# Shaping a nanobody against an O-methyltransferase domain

The starting design is a 113-residue nanobody modelled against an O-methyltransferase domain-containing protein from Thermodesulfobacteriota. All structures and outcomes here are computer predictions, untested by experiment.

Target sequence: MTFIDGDIKNTELPKESFDLVILSNICHHEDTSGNMNLFKRAYKILVSGGRVAVNDFLVNNEHTGPPLSLLFRVMMLAMNPKGGVYSFEEYKSWLTKAGFKEITVYNPIPETYGDTAIIMGKK

Starting design: QVQLQESGGGLVQAGGSLRLSCAASGNISSEIPMGWYRQAPGKEREFVAAIFNDGWTLYADSVKGRFTISRDNAKNTVYLQMNSLKPEDTAVYYCASLGPEYWGQGTQVTVSS

Backbone model:
Amino acid sequence: MTFIDGDIKNTELPKESFDLVILSNICHHEDTSGNMNLFKRAYKILVSGGRVAVNDFLVNNEHTGPPLSLLFRVMMLAMNPKGGVYSFEEYKSWLTKAGFKEITVYNPIPETYGDTAIIMGKK
Amino acid sequence: QVQLQESGGGLVQAGGSLRLSCAASGNISSEIPMGWYRQAPGKEREFVAAIFNDGWTLYADSVKGRFTISRDNAKNTVYLQMNSLKPEDTAVYYCASLGPEYWGQGTQVTVSS
């Protein structure tokens, strides 16, 4: 069973009930504390062997690029002060602290304007 | 820039089989997870199956044991083998990537009794 982001923040969901949790375009609306809460909630509702997938913009670890992600970060800070654009290492740290293992990233299309990456973790 | 094109739909009698294909073109990694969704008239689009680059697969309960998702990375193509088809499987079937979500145009599957 797949879960899409809109309900996870505001709905009690049964623990250990989902095979896959997808957080698409939601993590950039949250700061560090908000993202930790999302990932801990995702971990709780996944079955053993289930996975979380994050679809969102990334910046490099130095927070110096790519340019489109930096522009998106500026737009997010203007519209939502809690928002941000984060690096793979930041996501990996948060997912690891939530209990996920085997954290990987897929960078699907480097030249596609406005594209996101997919970060995956296993329970 | 990325295009997904489904094929293989058609009219089939209950108990029959069809094999759907989803050819991906453009600059998309063969490692991105891919899936199938379907939408029957008057209903919301529902998940059918997904395949990940390490071979992990997921199925909706309604199709487990009857449908098999697979992929051929050399052809950048994902397949859905649909066996023991039922009238309830009648829908437009869509191929999709996991986000950013790219969607195909859909292929009609009609299962007659």
């Amino acid at each position: 069973m797949t879960f899409i982001d809109g309900d996870i923040k505001n709905t009690e969901l049964p623990k250990e009930s989902f095979d896959l949790v997808i957080l698409s375009n939601i993590c950039h609306h949250e700061d560090t504390s908000g993202n930790m809460n999302l990932f801990k909630r995702a971990y709780k509702i996944l079955v053993s062997g289930g996975r979380v997938a994050v679809n969102d913009f990334l910046v490099n670890n130095e927070h110096t690029g790519p340019p489109l992600s930096l522009l998106f970060r500026v737009m997010m800070l203007a519209m939502n002060p809690k928002g941000g654009v984060y690096s793979f290492e930041e996501y990996k740290s948060w997912l690891t602290k939530a209990g996920f293992k085997e954290i990987t990233v897929y960078n699907p299309i480097p030249e596609t304007y406005g594209d996101t990456a997919i970060i995956m973790g296993k329970k | 820039q990325v295009q997904l094109q489904e094929s293989g739909g058609g009219l089939v009698q209950a108990g029959g089989s069809l094999r759907l294909s989803c050819a991906a073109s453009g600059n998309i990694s063969s490692e991105i997870p891919m899936g199938w969704y379907r939408q029957a008239p008057g209903k919301e689009r529902e998940f059918v199956a997904a395949i990940f680059n390490d071979g992990w697969t997921l199925y909706a309960d309604s199709v487990k044991g009857r449908f098999t998702i697979s992929r051929d990375n050399a052809k950048n193509t994902v397949y859905l083998q649909m066996n023991s088809l039922k009238p309830e499987d009648t829908a437009v079937y869509y191929c999709a990537s996991l986000g950013p979500e790219y969607w195909g145009q859909g292929t009609q599957v009609t299962v007659s009794s």

Numbering runs sequentially along each chain, not by an antibody scheme. Residues are the binder's unless marked as the target's.

The nanobody lies across several target strands and neighboring loops. In CDR1, E31 rests on target Y106 and I32 on target P108. In CDR2, F52 covers target L20 and M120, N53 hydrogen-bonds to target Y106, and L58 meets target D19 and L20. D54 forms a salt bridge with target R51, against which W56 also lies. In CDR3, L98 contacts target I22 and Y102 contacts target I109.

## Around target Y106 and R51

How does I28->L/N53->D compare with the start?

Result: The calculation favors it, and it becomes the working design. L28 settles onto target P108, which I28 only grazes, while D53 keeps the hydrogen bond to target Y106. New hydrogen bonds join the backbones of S29 and target P108, the G99 backbone and target S24, and E101 and target N25. Either mutation could be responsible.

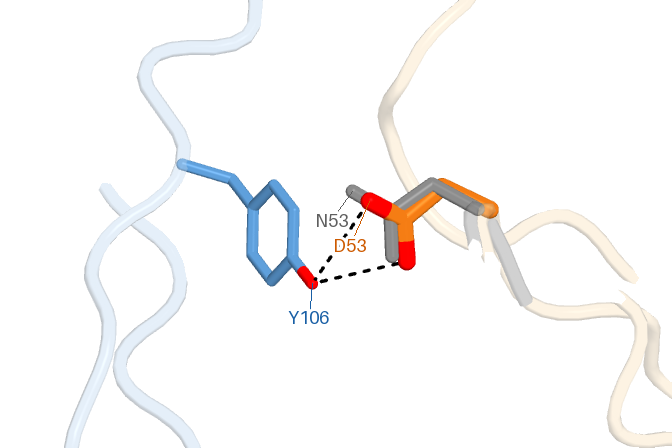
N53->D beside target Y106, with the old side chain gray, the new one orange and the target blue. In every panel, a dashed line is a polar contact in that particular model; only those that persist from model to model count as bonds in the text.

What does E31->H/W56->R/L98->H do to the working design?

Result: It is strongly disfavored and is dropped, with no reliable placement on the target. E31 has little contact to lose, but W56 lies against target R51, and L98 against target I22 and I118. Repulsion between arginines or a polar ring among isoleucines could each be costly.

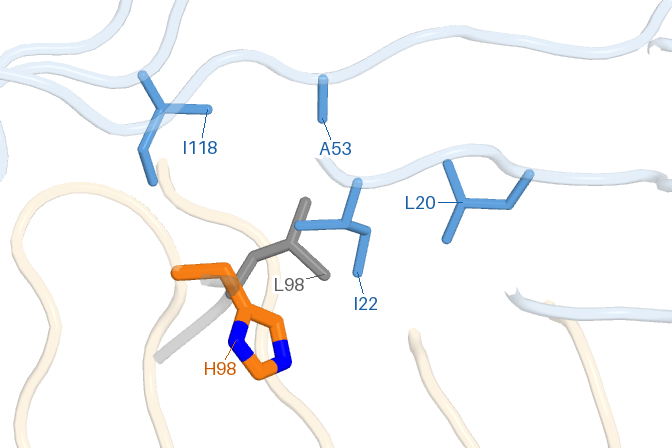
L98->H laid onto the earlier pose, near target L20, I22 and I118.

What about D54->T alone?

Result: This is expected to hurt greatly, and the binding position becomes uncertain. D54 forms salt bridges with target R51 and K122. Neutral threonine cannot, which suggests that the charge helps anchor CDR2.

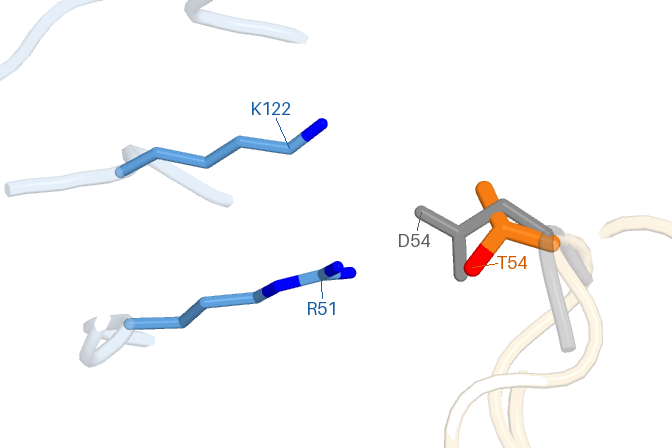
D54->T laid onto the earlier pose, near target R51 and K122.

How does L28->T/F52->L/D54->T fare?

Result: The calculation strongly disfavors it and finds no convincing complex. It alters L28 on target P108 and F52 on target L20 and M120, but D54->T is already damaging alone, so their effects are hidden.

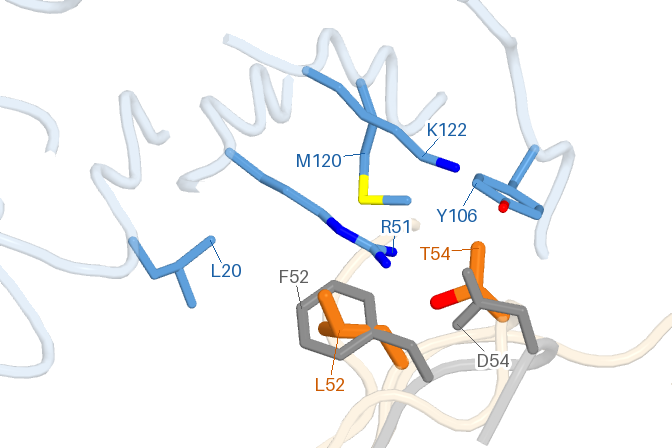
F52->L/D54->T laid onto the earlier pose, near target L20, R51, M120 and K122.

## CDR3 and its neighboring loops

What follows from N27->L/G99->A/E101->F?

Result: It is expected to hurt badly, leaving no dependable pose. In the working design, N27 only brushes the target, the G99 backbone hydrogen-bonds to target S24, and E101 to target N25 and N55. Phenylalanine cannot replace glutamate's polar bonds, which is one possible cause.

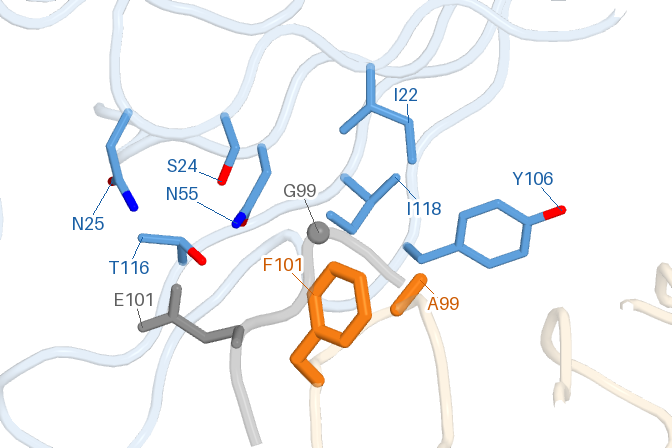
G99->A/E101->F with target S24, N25 and N55.

How does the calculation treat L28->F/D54->V?

Result: The variant is heavily disfavored and cannot be placed with confidence. Valine, like threonine, removes the charge paired with target R51 and K122. A bulkier residue against target P108 may also contribute.

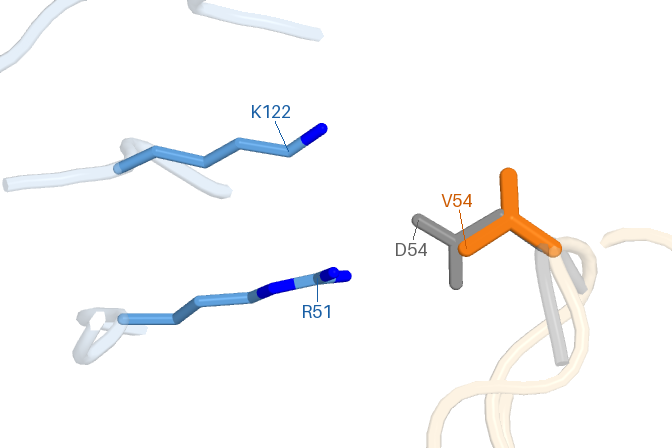
D54->V laid onto the earlier pose, near target R51 and K122.

What is the effect of P33->S/G99->S?

Result: The pair is expected to hurt severely, and no clear pose emerges. P33 rests on target Y106, and the G99 backbone bonds to target S24. Losing proline's ring may loosen CDR1, though neither serine is tested alone.

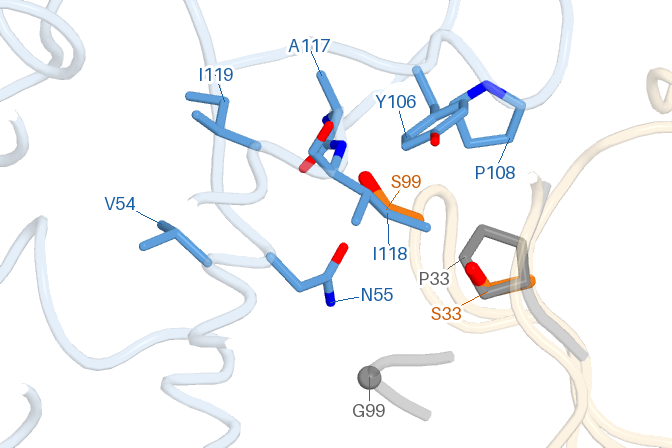
P33->S/G99->S laid onto the earlier pose, near target N55, Y106 and I118.

Does D53->T/P100->S help or hurt?

Result: It is expected to hurt. T53 loses the hydrogen bond and packing with target Y106, while S100, like P100, hardly reaches the target. S29, P33 and D54 lose links to target P108, Y106 and K122, respectively. New I32 packing and a G99 backbone bond to target N55 apparently do not compensate.

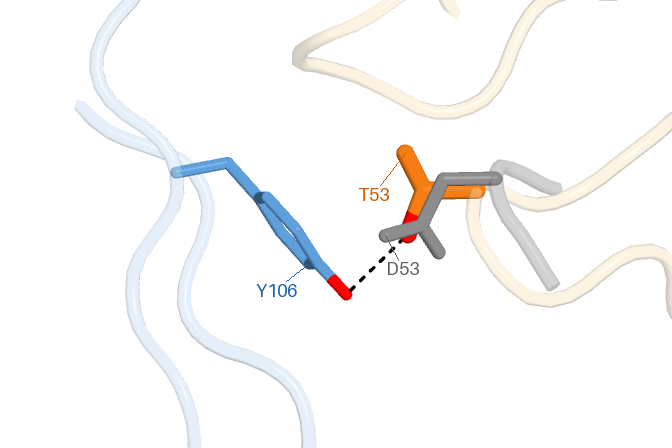
D53->T beside target Y106.

## The patch around target L20

Where does E31->M/W56->F stand?

Result: It is strongly disfavored, with no trustworthy pose. E31 only skims target Y106, whereas W56 lies against target R51. Phenylalanine's smaller ring may suit that arginine less well, but methionine's role remains open.

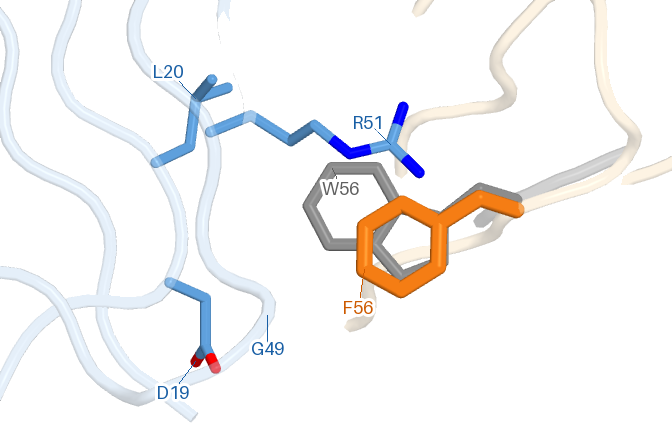
W56->F with target D19, L20, G49 and R51.

What happens with L58->Y?

Result: The calculation disfavors it sharply and cannot settle on a placement. L58 fits against target D19 and L20, where a large, rigid ring may be hard to accommodate.

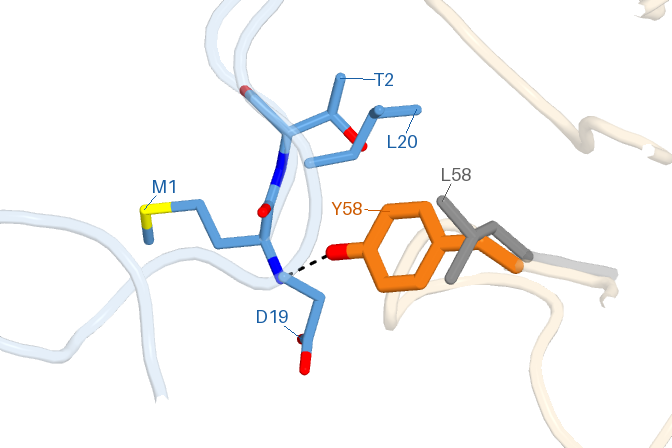
L58->Y with target M1, T2, D19 and L20.

And with F52->G?

Result: It is expected to hurt greatly, leaving the pose unresolved. Glycine removes the side chain covering target L20 and M120, probably opening a gap and making CDR2 more flexible.

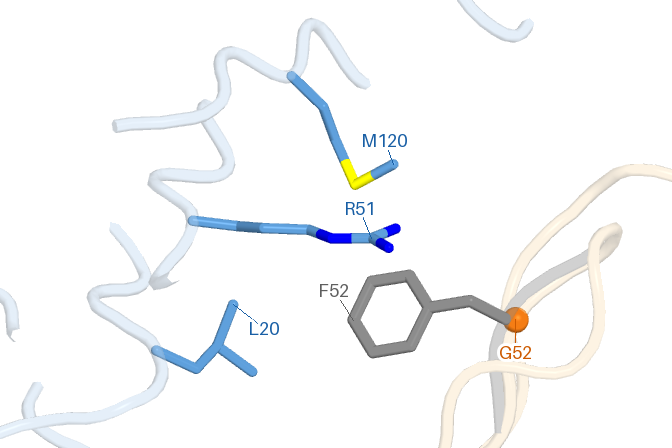
F52->G laid onto the earlier pose, near target L20, R51 and M120.

## Across the target strands

How does G99->V compare with the working design?

Result: It is favored and carried forward. In place of glycine's backbone bond to target S24, valine nestles against target I22, N55 and I118. Covering this largely nonpolar patch probably explains the gain. E31 and P100 also gain packing, while L28 and P33 lose some and D53 gives up its bond to target Y106.

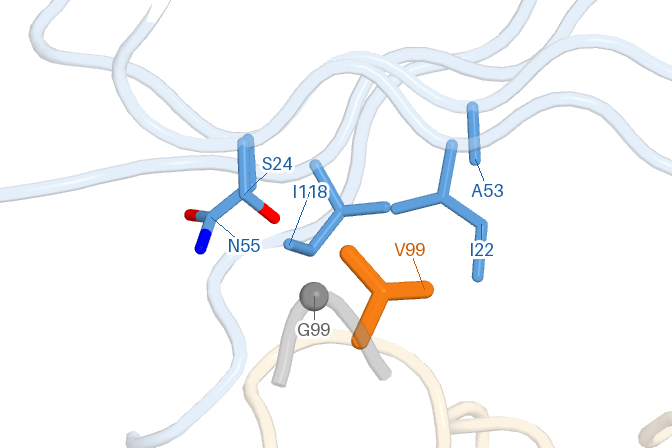
G99->V with target I22, S24, N55 and I118.

What does D53->Q/L58->R/V99->I do next?

Result: It is disfavored and dropped. Q53 grazes target R51, where D53 has no stable partner, and R58 adds a salt bridge to target D19. I99 keeps valine's contacts, adding target A53 and a backbone bond to target Y106. Although P100 leaves target I118, the contacts do not readily explain the outcome.

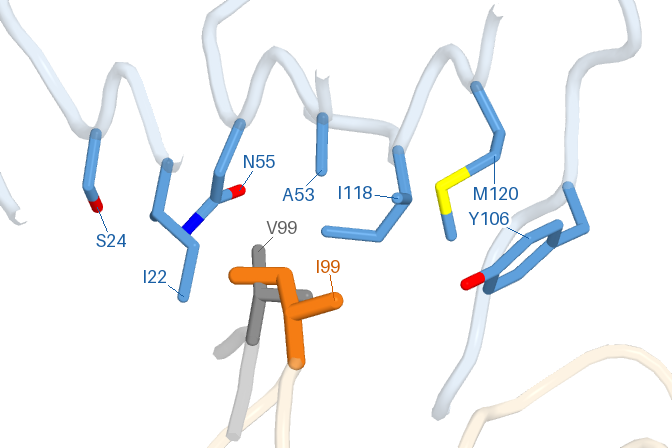
V99->I with target I22, A53, N55, Y106 and I118.

How does F52->W/L58->F/L98->F fare?

Result: The combination is expected to hurt badly and yields no credible pose. F52 already meets target L20 and M120, L58 meets target D19, and L98 skims target L20 and I22. Enlarging all three may overcrowd this patch.

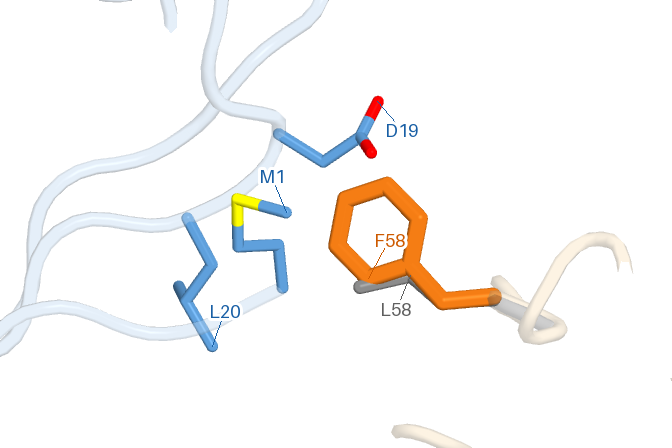
L58->F laid onto the earlier pose, near target M1, D19 and L20.

What is predicted for F52->E?

Result: It is strongly disfavored, and the placement becomes unreliable. A carboxylate is probably a poor substitute for the ring against nonpolar target L20 and M120, even with target R51 nearby.

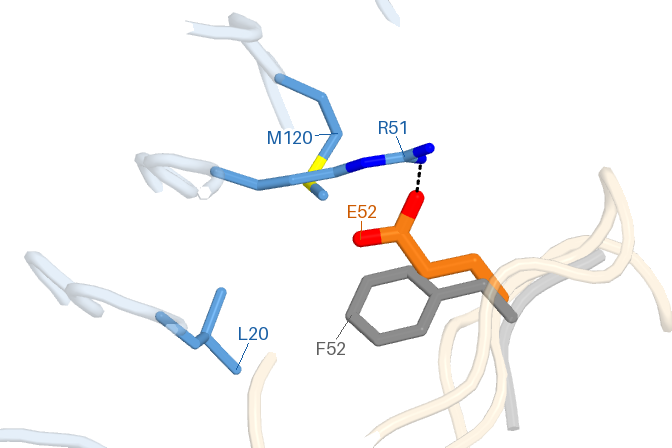
F52->E with target L20, R51 and M120.

What about E31->D/F52->Q/P100->L?

Result: It is expected to help and becomes the working design. Q52 keeps contact with target M120, leaves target L20 and hydrogen-bonds to target R51 and Y106, so a neutral amide may suit this partly polar spot. D31 stays on target Y106, and L100 meets target I4 instead of P108 and I118. The pose shifts, restoring L28 and P33 packing but separating D54 from target K122. No single mutation can take the credit.

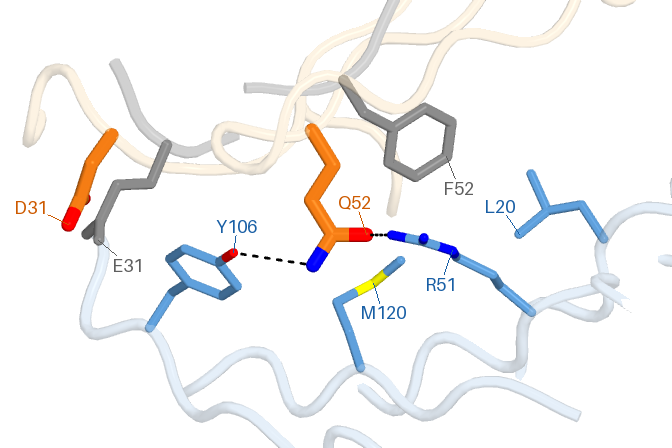
E31->D/F52->Q with target L20, R51, Y106 and M120.

## The edges at target D19 and P108

What difference does L58->I make?

Result: The calculation strongly disfavors it. Both isomers contact target D19 and L20, so the local contacts offer no explanation. W56 and L100 gain packing, but N27, L28 and P33 lose theirs on target I109, P108 and Y106, respectively. Branching nearer the backbone may tilt the binder at CDR1's expense.

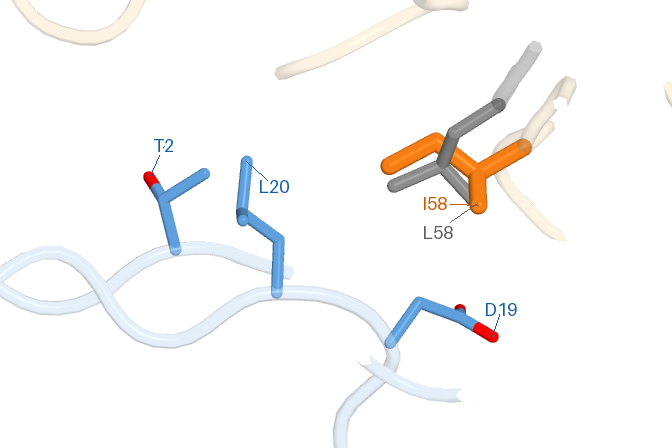
L58->I with target T2, D19 and L20.

How does the working design respond to S29->L?

Result: The mutation is expected to hurt greatly, with no well-defined pose. S29 sits against target P108 and P110, its backbone hydrogen-bonded to that of target P108. Leucine may be too bulky for so close an approach.

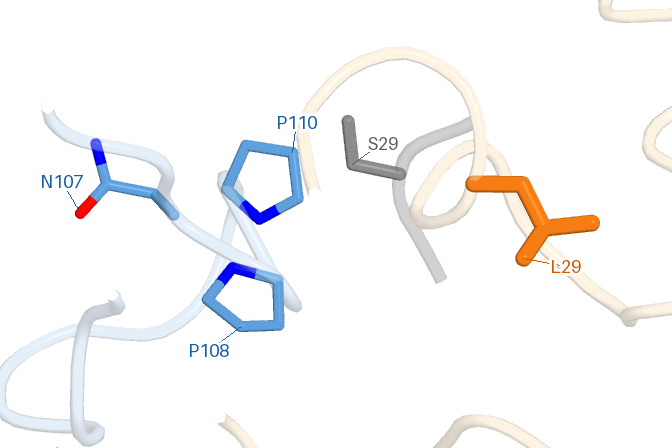
S29->L laid onto the earlier pose, near target N107, P108 and P110.

## The whole interface

The best design carries I28->L/E31->D/F52->Q/N53->D/G99->V/P100->L. The calculation favors it far above the start and predicts its interface with confidence.

Final design: QVQLQESGGGLVQAGGSLRLSCAASGNLSSDIPMGWYRQAPGKEREFVAAIQDDGWTLYADSVKGRFTISRDNAKNTVYLQMNSLKPEDTAVYYCASLVLEYWGQGTQVTVSS

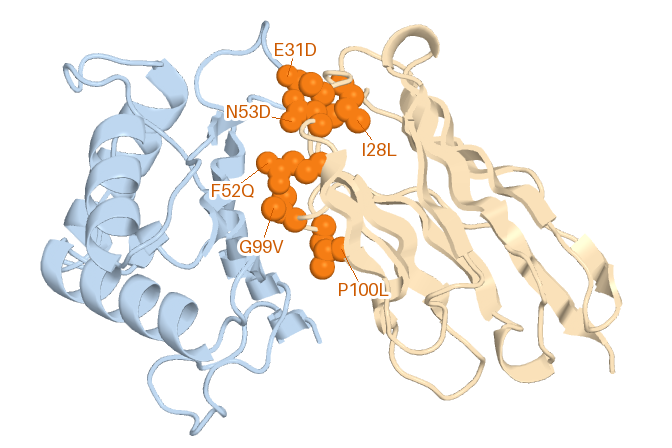
The final complex, with the target pale blue, the binder pale orange and side chains that differ from the start as orange spheres.

The predictions favor nonpolar side chains over the target strands: V99 on target I22 and I118, L98 on target L20 and M120, and L100 on target I4, supported by I32 and P33. Of the retained mutations, only G99->V is tested alone.

Around that core, they favor matched polar groups: a negative charge at 54 for target R51, a neutral amide at 52 for target R51 and Y106, and hydrogen bonds from D53 to target Y106 and from E101 to target N55. W56 lays a broad ring against target R51. At the edges, they favor small serine at 29 beside target P108, and leucine at 58 against target D19 and L20.

They disfavor neutralizing D54, glycine or glutamate at 52, leucine at 29, and tyrosine or even isoleucine at 58. Extra bulk or extra contacts alone do not ensure better predicted binding.